# Designing a nanobody against a ParE toxin

A phenylalanine at the end of a strand, just before the chain turns into a helix, is the landmark of this site on toxin ParE1/3/4 from Falsiroseomonas. The binder is a 121-residue nanobody, mutated in successive designs, each compared with the best so far, the working design. All structures and binding effects here are computed, and none has been measured.

Target sequence: MLRLRFFPAAIADLVDTRAYVADHRPASAGPLVDRLIDRVRLLADHPDAGERLPRLGPGVRRLTEAPYVILYRTTAEEVQVLRILHGARRITRRALPPG

Starting nanobody: QVQLVESGGGLVQAGDSLRLSCAASGLTNGAIFMGWFRQAPGREREFVASIDVDDGETYGTDSVKGRFAISRDNAKNTMYLQMNSLKPEDTAVYYCAALGYPTGGTLSLYWGQGTQVTVSS

Numbering is sequential along each chain and follows no antibody scheme. Mutations are always in the binder.

## The hydrophobic patch and its surroundings

The first design combines L99G and L107M in CDR3. The original L99 rests against target F6, I11 and I37, and L107 against target I37 and R41. Relative to the working design, the pair seems to strongly disfavor complex formation and is dropped. M107 reaches target F6 and I37, but G99 has no lasting contact. Removing a leucine from among three hydrophobic residues plausibly leaves a cavity, although the methionine may share the blame.

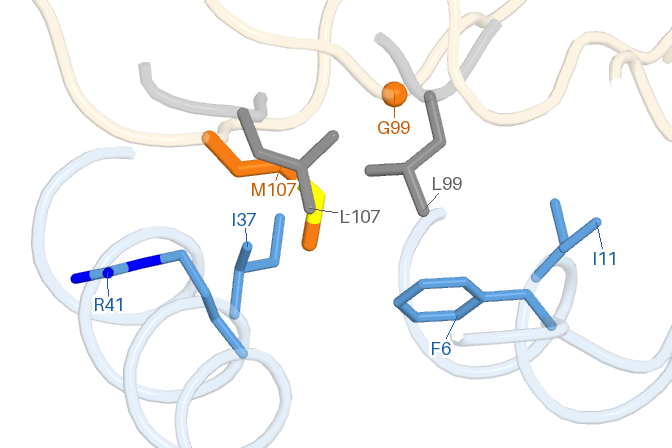
L99G and L107M near target F6, I11, I37 and R41, with old side chains in gray, new ones in orange and target residues in blue. These views use one predicted model apiece and draw its polar contacts as dashes; the description keeps to bonds found in a majority of the models.

Next come Y59F in CDR2 and L109V in CDR3. Binder Y59 only grazes target R5, while L109 lies against target L14, V15 and V33. Carrying these mutations, the nanobody is probably a much weaker binder. No reliable bound arrangement emerges, so new contacts cannot be described. The missing hydroxyl or the shorter reach of valine could be responsible.

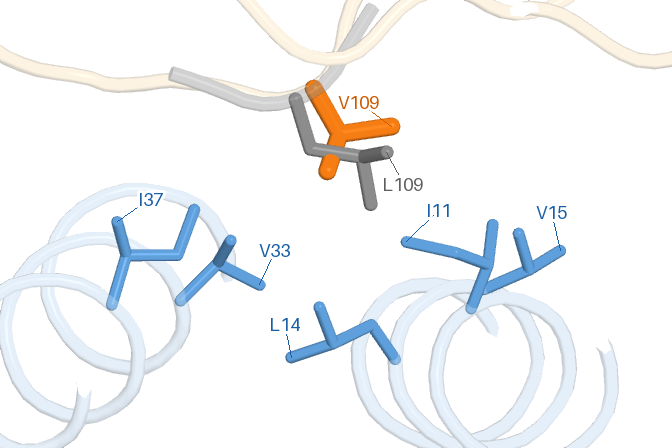
L109V beside target L14, V15 and V33.

The following design pairs F33P in CDR1 with Y101H in CDR3. Binder F33 covers target P8 and I11, and Y101 brushes target R41. Due to these mutations, the predicted interaction is severely undermined. Again, the complex cannot be modelled with confidence. Proline removes an aromatic ring and restricts the backbone, making it a reasonable suspect, but its effect is not separated from that of the histidine.

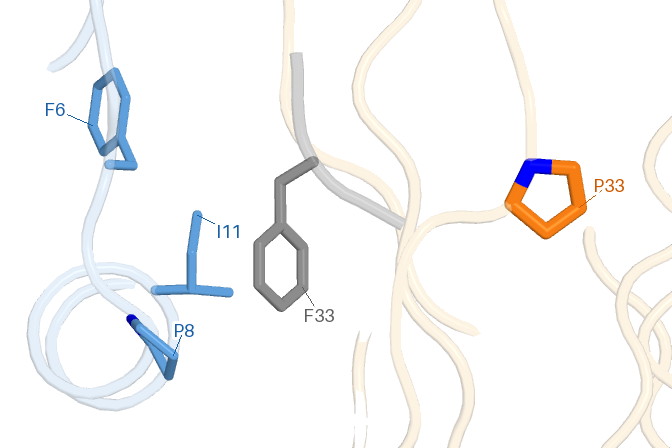
F33P, with the variant superimposed on the earlier design's pose, near target F6, P8 and I11.

L99G now returns alongside I32P in CDR1 and D54H in CDR2. Binder I32 lightly touches target L4 and F6, D54 forms a salt bridge with target R3, and L99 sits against target F6, I11 and I37. The binder bearing all three is predicted to stick less well, so the starting sequence remains the working design. P32 settles against target F6, H54 leans on R3 without the salt bridge, and G99 again lacks a stable partner. Two setbacks involving G99 suggest that this position needs a side chain, though neither isolates it.

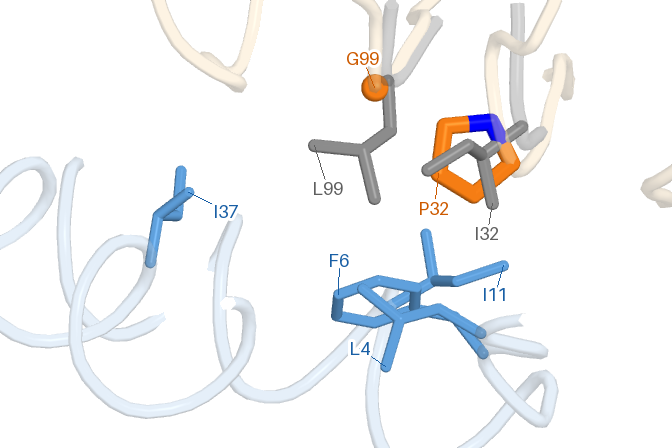
I32P and L99G near target L4, F6, I11 and I37.

## The helical face

S108R alters a CDR3 serine that just skims target D34 and I37. Relative to the working design, it is predicted to favor complex formation, and it is carried forward. The arginine lies along target D34 and forms salt bridges with D34 and D38. These aspartates are one helical turn apart, so a long, positive side chain can reach both, which probably explains the gain. Elsewhere, binder D52 gains a salt bridge with target R5, while binder R45 loses its bridge with target D16.

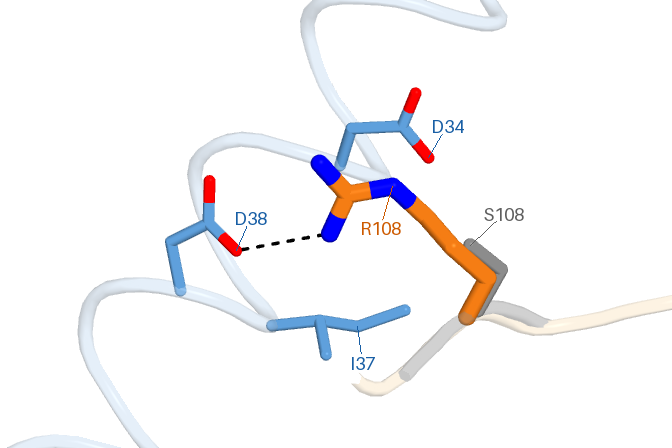
S108R beside target D34, I37 and D38.

On this background come Y59M and L109Y. Binder Y59 now rests on target P8, and L109 on target L14 and V33. Carrying the pair, the nanobody is expected to bind much more weakly. M59 still meets target P8, but Y109 trades the leucine's partners for V15. Framework residues F37 and W111 also lose contact with target V15 and R18, respectively. The bulky tyrosine may displace its neighbours, though the change at 59 could matter too.

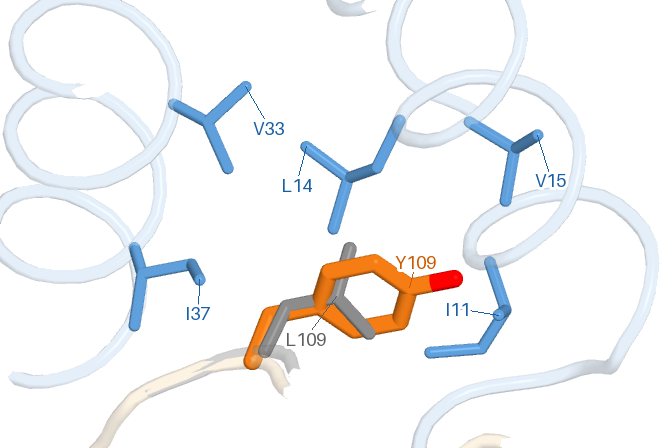
L109Y among target L14, V15 and V33.

T106D replaces a CDR3 threonine that hydrogen-bonds to target R41. The modelled interaction is essentially undisturbed, and the mutation is not kept. An acid might seem a natural partner for that arginine, but D106 ends up near the similarly charged target D38. Binder Y101 picks up a hydrogen bond to R41, perhaps offsetting the lost bond and the repulsion.

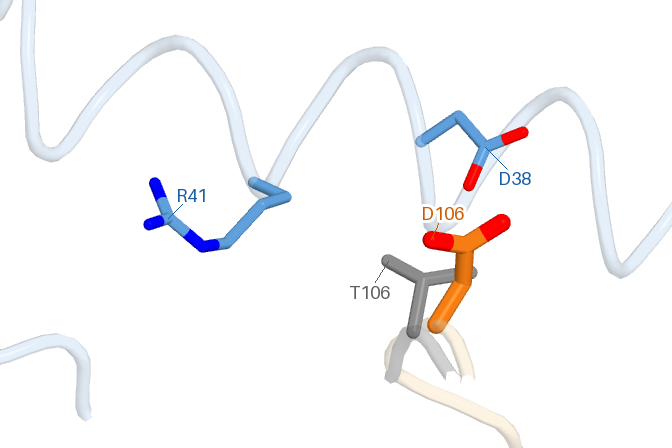
T106D near target D38 and R41.

R108H changes the arginine that pairs with target D34 and D38. The binder bearing it is predicted to stick less well than the working design, so R108 stays. Histidine hydrogen-bonds to target D34 but forms no salt bridge, and binder D52 and D55 lose their bridges with target R5. Histidine is shorter and mostly uncharged at neutral pH, so this single mutation supports the inference that reach and positive charge matter here.

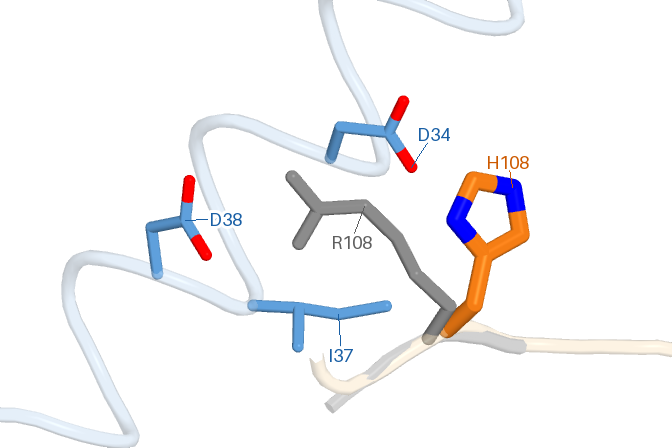
R108H beside target D34, I37 and D38.

## The basic strand and nearby residues

The next design combines D54S in CDR2 with G105T in CDR3. By now binder D54 only grazes target R3, and G105 has no consistent partner. Relative to the working design, the pair seems to favor complex formation, and both mutations are adopted. S54 hydrogen-bonds to target R3, and T105 makes a backbone hydrogen bond with target R41. Binder L107 also reaches target F6, while T106 gives up its bond to R41. Either new polar contact could contribute, as could a less flexible CDR3.

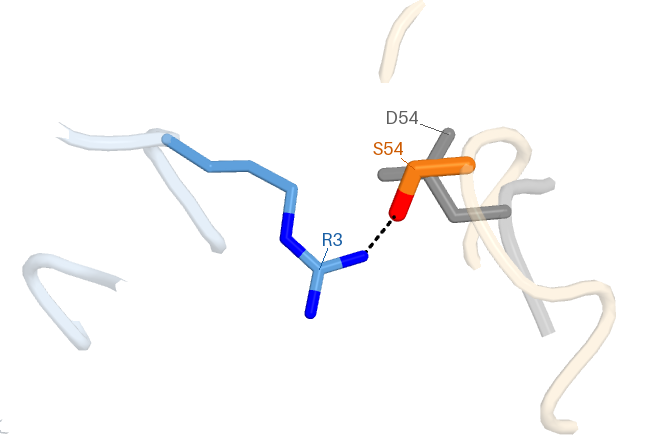
D54S beside target R3.

D55S removes a CDR2 aspartate that forms a salt bridge with target R5. Carrying it, the nanobody is probably no different a binder, and the working design is unchanged. S55 makes no persistent contact and binder D52 also loses its bridge to R5, but binder Y59 gains a hydrogen bond to that arginine. R5 appears able to exchange partners at little cost.

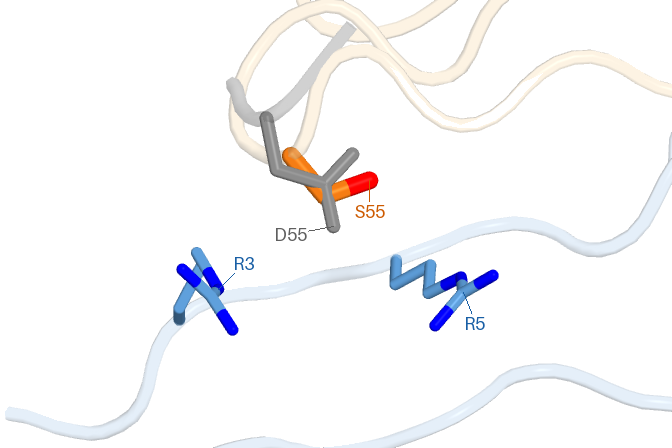
D55S near target R3 and R5.

F33Y and L99F enlarge two hydrophobic residues. Binder F33 contacts target I11, and L99 contacts target F6, I11 and I37. Due to the pair, the computed interaction is greatly undermined, and neither is retained. Both replacements keep the same partners, although binder I32 parts from target F6 and D52 no longer lies against target R5. The contacts do little to explain so large a loss; crowding or a poorly accommodated hydroxyl is possible.

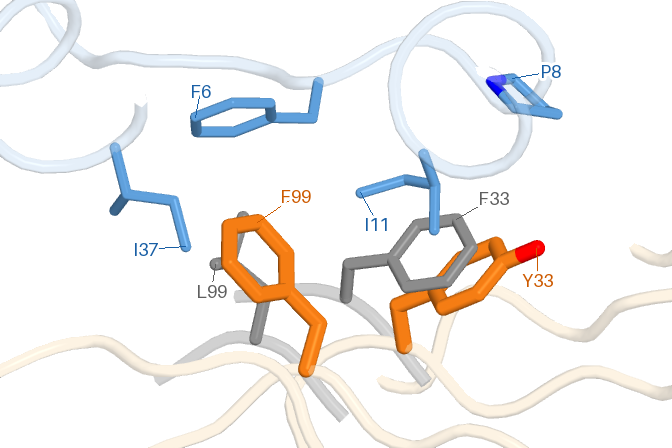
F33Y and L99F near target F6, P8, I11 and I37.

D55S is then combined with S54N and, in CDR3, G104P. Binder S54 hydrogen-bonds to target R3, D55 pairs with target R5, and G104 has no regular contact. The binder bearing these mutations is predicted to stick better and becomes the working design. N54 both hydrogen-bonds to R3 and lies against it, S55 hydrogen-bonds to R5, and P104 brushes target R41. Binder I32 gains target L4, and Y59 bonds to R5, while D52 comes close to the like-charged target E78. Since D55S alone made no clear difference, the gain may come from the asparagine, from proline stiffening the loop, or from the combination.

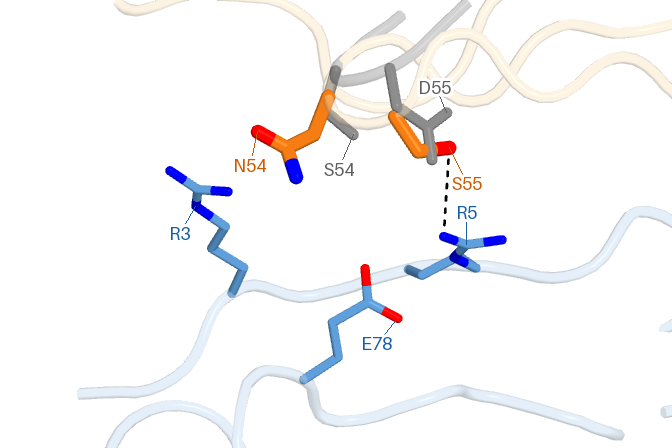
S54N and D55S near target R3, R5 and E78.

D52Y replaces the CDR2 aspartate that lies along target R5 and forms a salt bridge with it, close to target E78. Relative to the working design, it seems to disfavor complex formation, and D52 is kept. The tyrosine contacts target R5 and F6 and hydrogen-bonds to the F6 backbone. However, the salt bridge is gone, binder I32 leaves target L4 and F6, and N54 no longer leans on R3. These losses apparently outweigh the added contacts and the relief of repulsion.

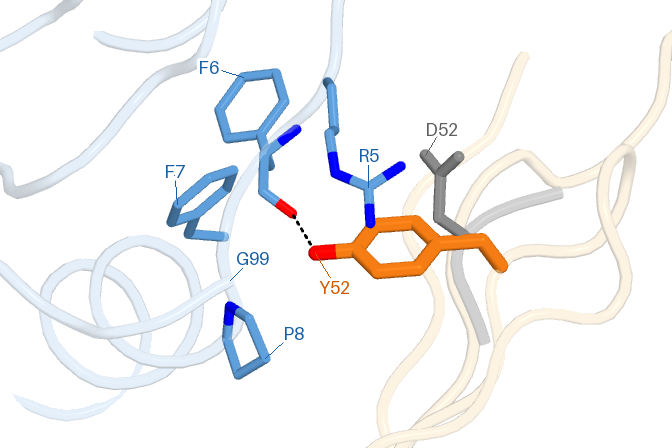
D52Y beside target R5, F6, F7 and P8.

## The rim of the site

S55E and E57N in CDR2 are joined by L109F. Binder S55 hydrogen-bonds to target R5, E57 forms a salt bridge with it, and L109 now only skims target I37. Carrying all three, the nanobody is probably a weaker binder, and they are discarded. E55 pairs with target R3 but approaches the negative E78, while N57 hardly reaches R5. F109 meets target I11 and V15, yet binder R45, Y59 and L107 lose target V15, F7 and F6, respectively. Repulsion and disturbed packing are both plausible causes.

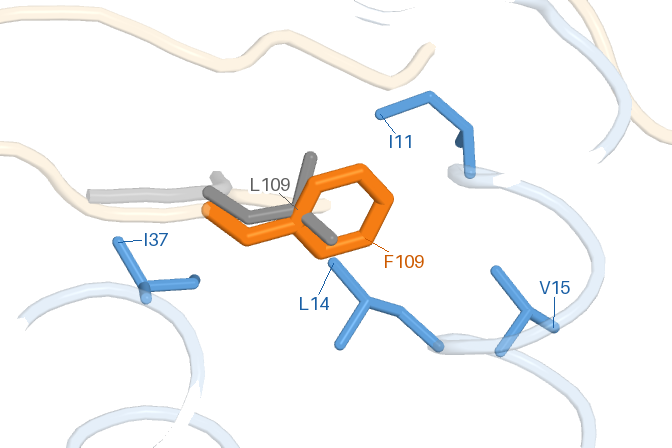
L109F among target I11, L14, V15 and I37.

Y59G and Y101K exchange two tyrosines. Binder Y59 hydrogen-bonds to target R5 and covers F7 and P8, while Y101 lies against target R41. Due to these mutations, the predicted interaction is severely undermined. Neither replacement holds a contact, and binder L99 also loses target I37. Glycine cannot supply the ring's surface, and lysine may be repelled by R41, so either could account for the loss.

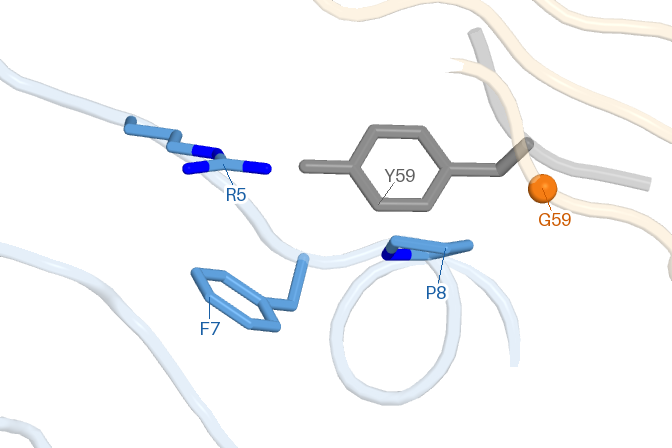
Y59G near target R5, F7 and P8.

E57F replaces the glutamate that forms a salt bridge with target R5. The binder bearing it is expected to stick about as well as the working design, which stays as it is. The phenylalanine lies against R5. Aromatic rings can associate favorably with arginine, which may compensate for the lost charge pair.

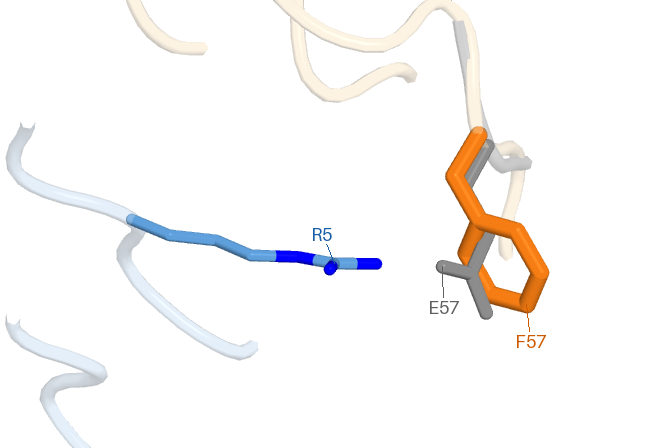
E57F beside target R5.

Another design brings together I32V, F33Y and Y59S. Binder I32 contacts target L4 and F6, F33 contacts I11, and Y59 engages R5, F7 and P8. Relative to the working design, this set seems to disfavor complex formation and is not adopted. Y33 keeps target I11, but V32 only grazes L4 and S59 only grazes P8. Binder D52 also loses its hold on target R5. The smaller side chains probably leave the strand less well covered, although no mutation is isolated.

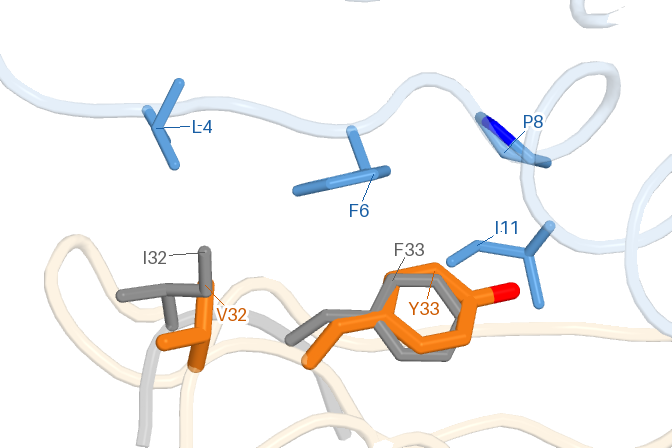
I32V and F33Y near target L4, F6, P8 and I11.

N29L in CDR1 is combined with T105R and R108S. Binder N29 has no stable contact, T105 lightly touches target R41, and R108 pairs with target D34 and D38. Carrying these mutations, the nanobody is predicted to bind far more weakly. L29 remains unengaged, R105 makes a backbone hydrogen bond with target R41, and S108 merely brushes I37. Given the earlier single mutations at 108, losing its salt bridges is the likeliest cause, though the other changes may add to it.

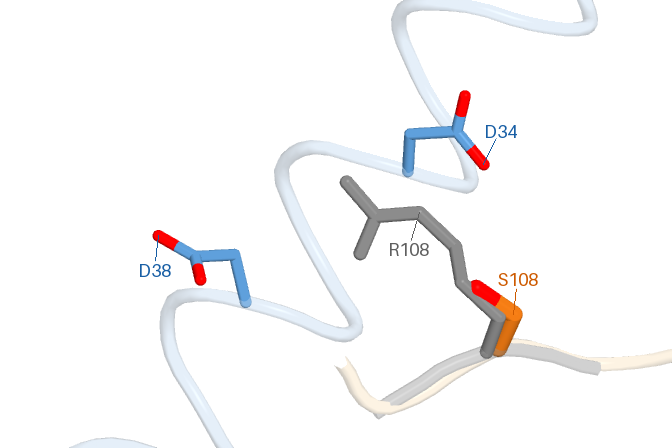
R108S beside target D34 and D38.

## The whole interface

The best design overall is the one obtained with S54N, D55S and G104P. It differs from the start by D54N, D55S, G104P, G105T and S108R, is predicted to bind far better, and has a confidently modelled interface.

Final nanobody: QVQLVESGGGLVQAGDSLRLSCAASGLTNGAIFMGWFRQAPGREREFVASIDVNSGETYGTDSVKGRFAISRDNAKNTMYLQMNSLKPEDTAVYYCAALGYPTPTTLRLYWGQGTQVTVSS

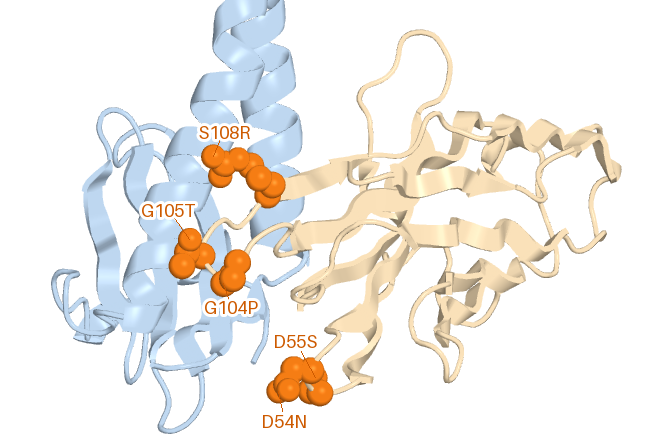
The final complex, with the target in pale blue, the binder in pale orange and side chains that differ from the start as orange spheres.

The predictions favor a hydrophobic centre with polar and charged partners around it. Binder I32, F33, L99 and L107 together cover target L4, F6, I11 and I37, while framework residues F37, R45, F47 and W111 meet the helix from P8 to V15. The best-supported requirement is arginine at binder position 108, facing target D34 and D38.

Along the strand, the predictions favor an acid at binder position 52 for target R5, and they accommodate neutral hydrogen-bonding residues at 54 and 55. Position 57 accepts glutamate or phenylalanine. Tyrosines at 59 and 101 are worth keeping against target F7, P8 and R41, and P104 and T105 are carried along without individual proof of benefit.

The predictions argue against a shorter or uncharged residue at 108 and against tyrosine at 52, and extra acid near target D38 or E78 brings no evident gain. Every design that replaces binder F33, Y59, L99 or L109 fares worse, always in combination with other mutations, so the cautious course is to preserve their size and shape.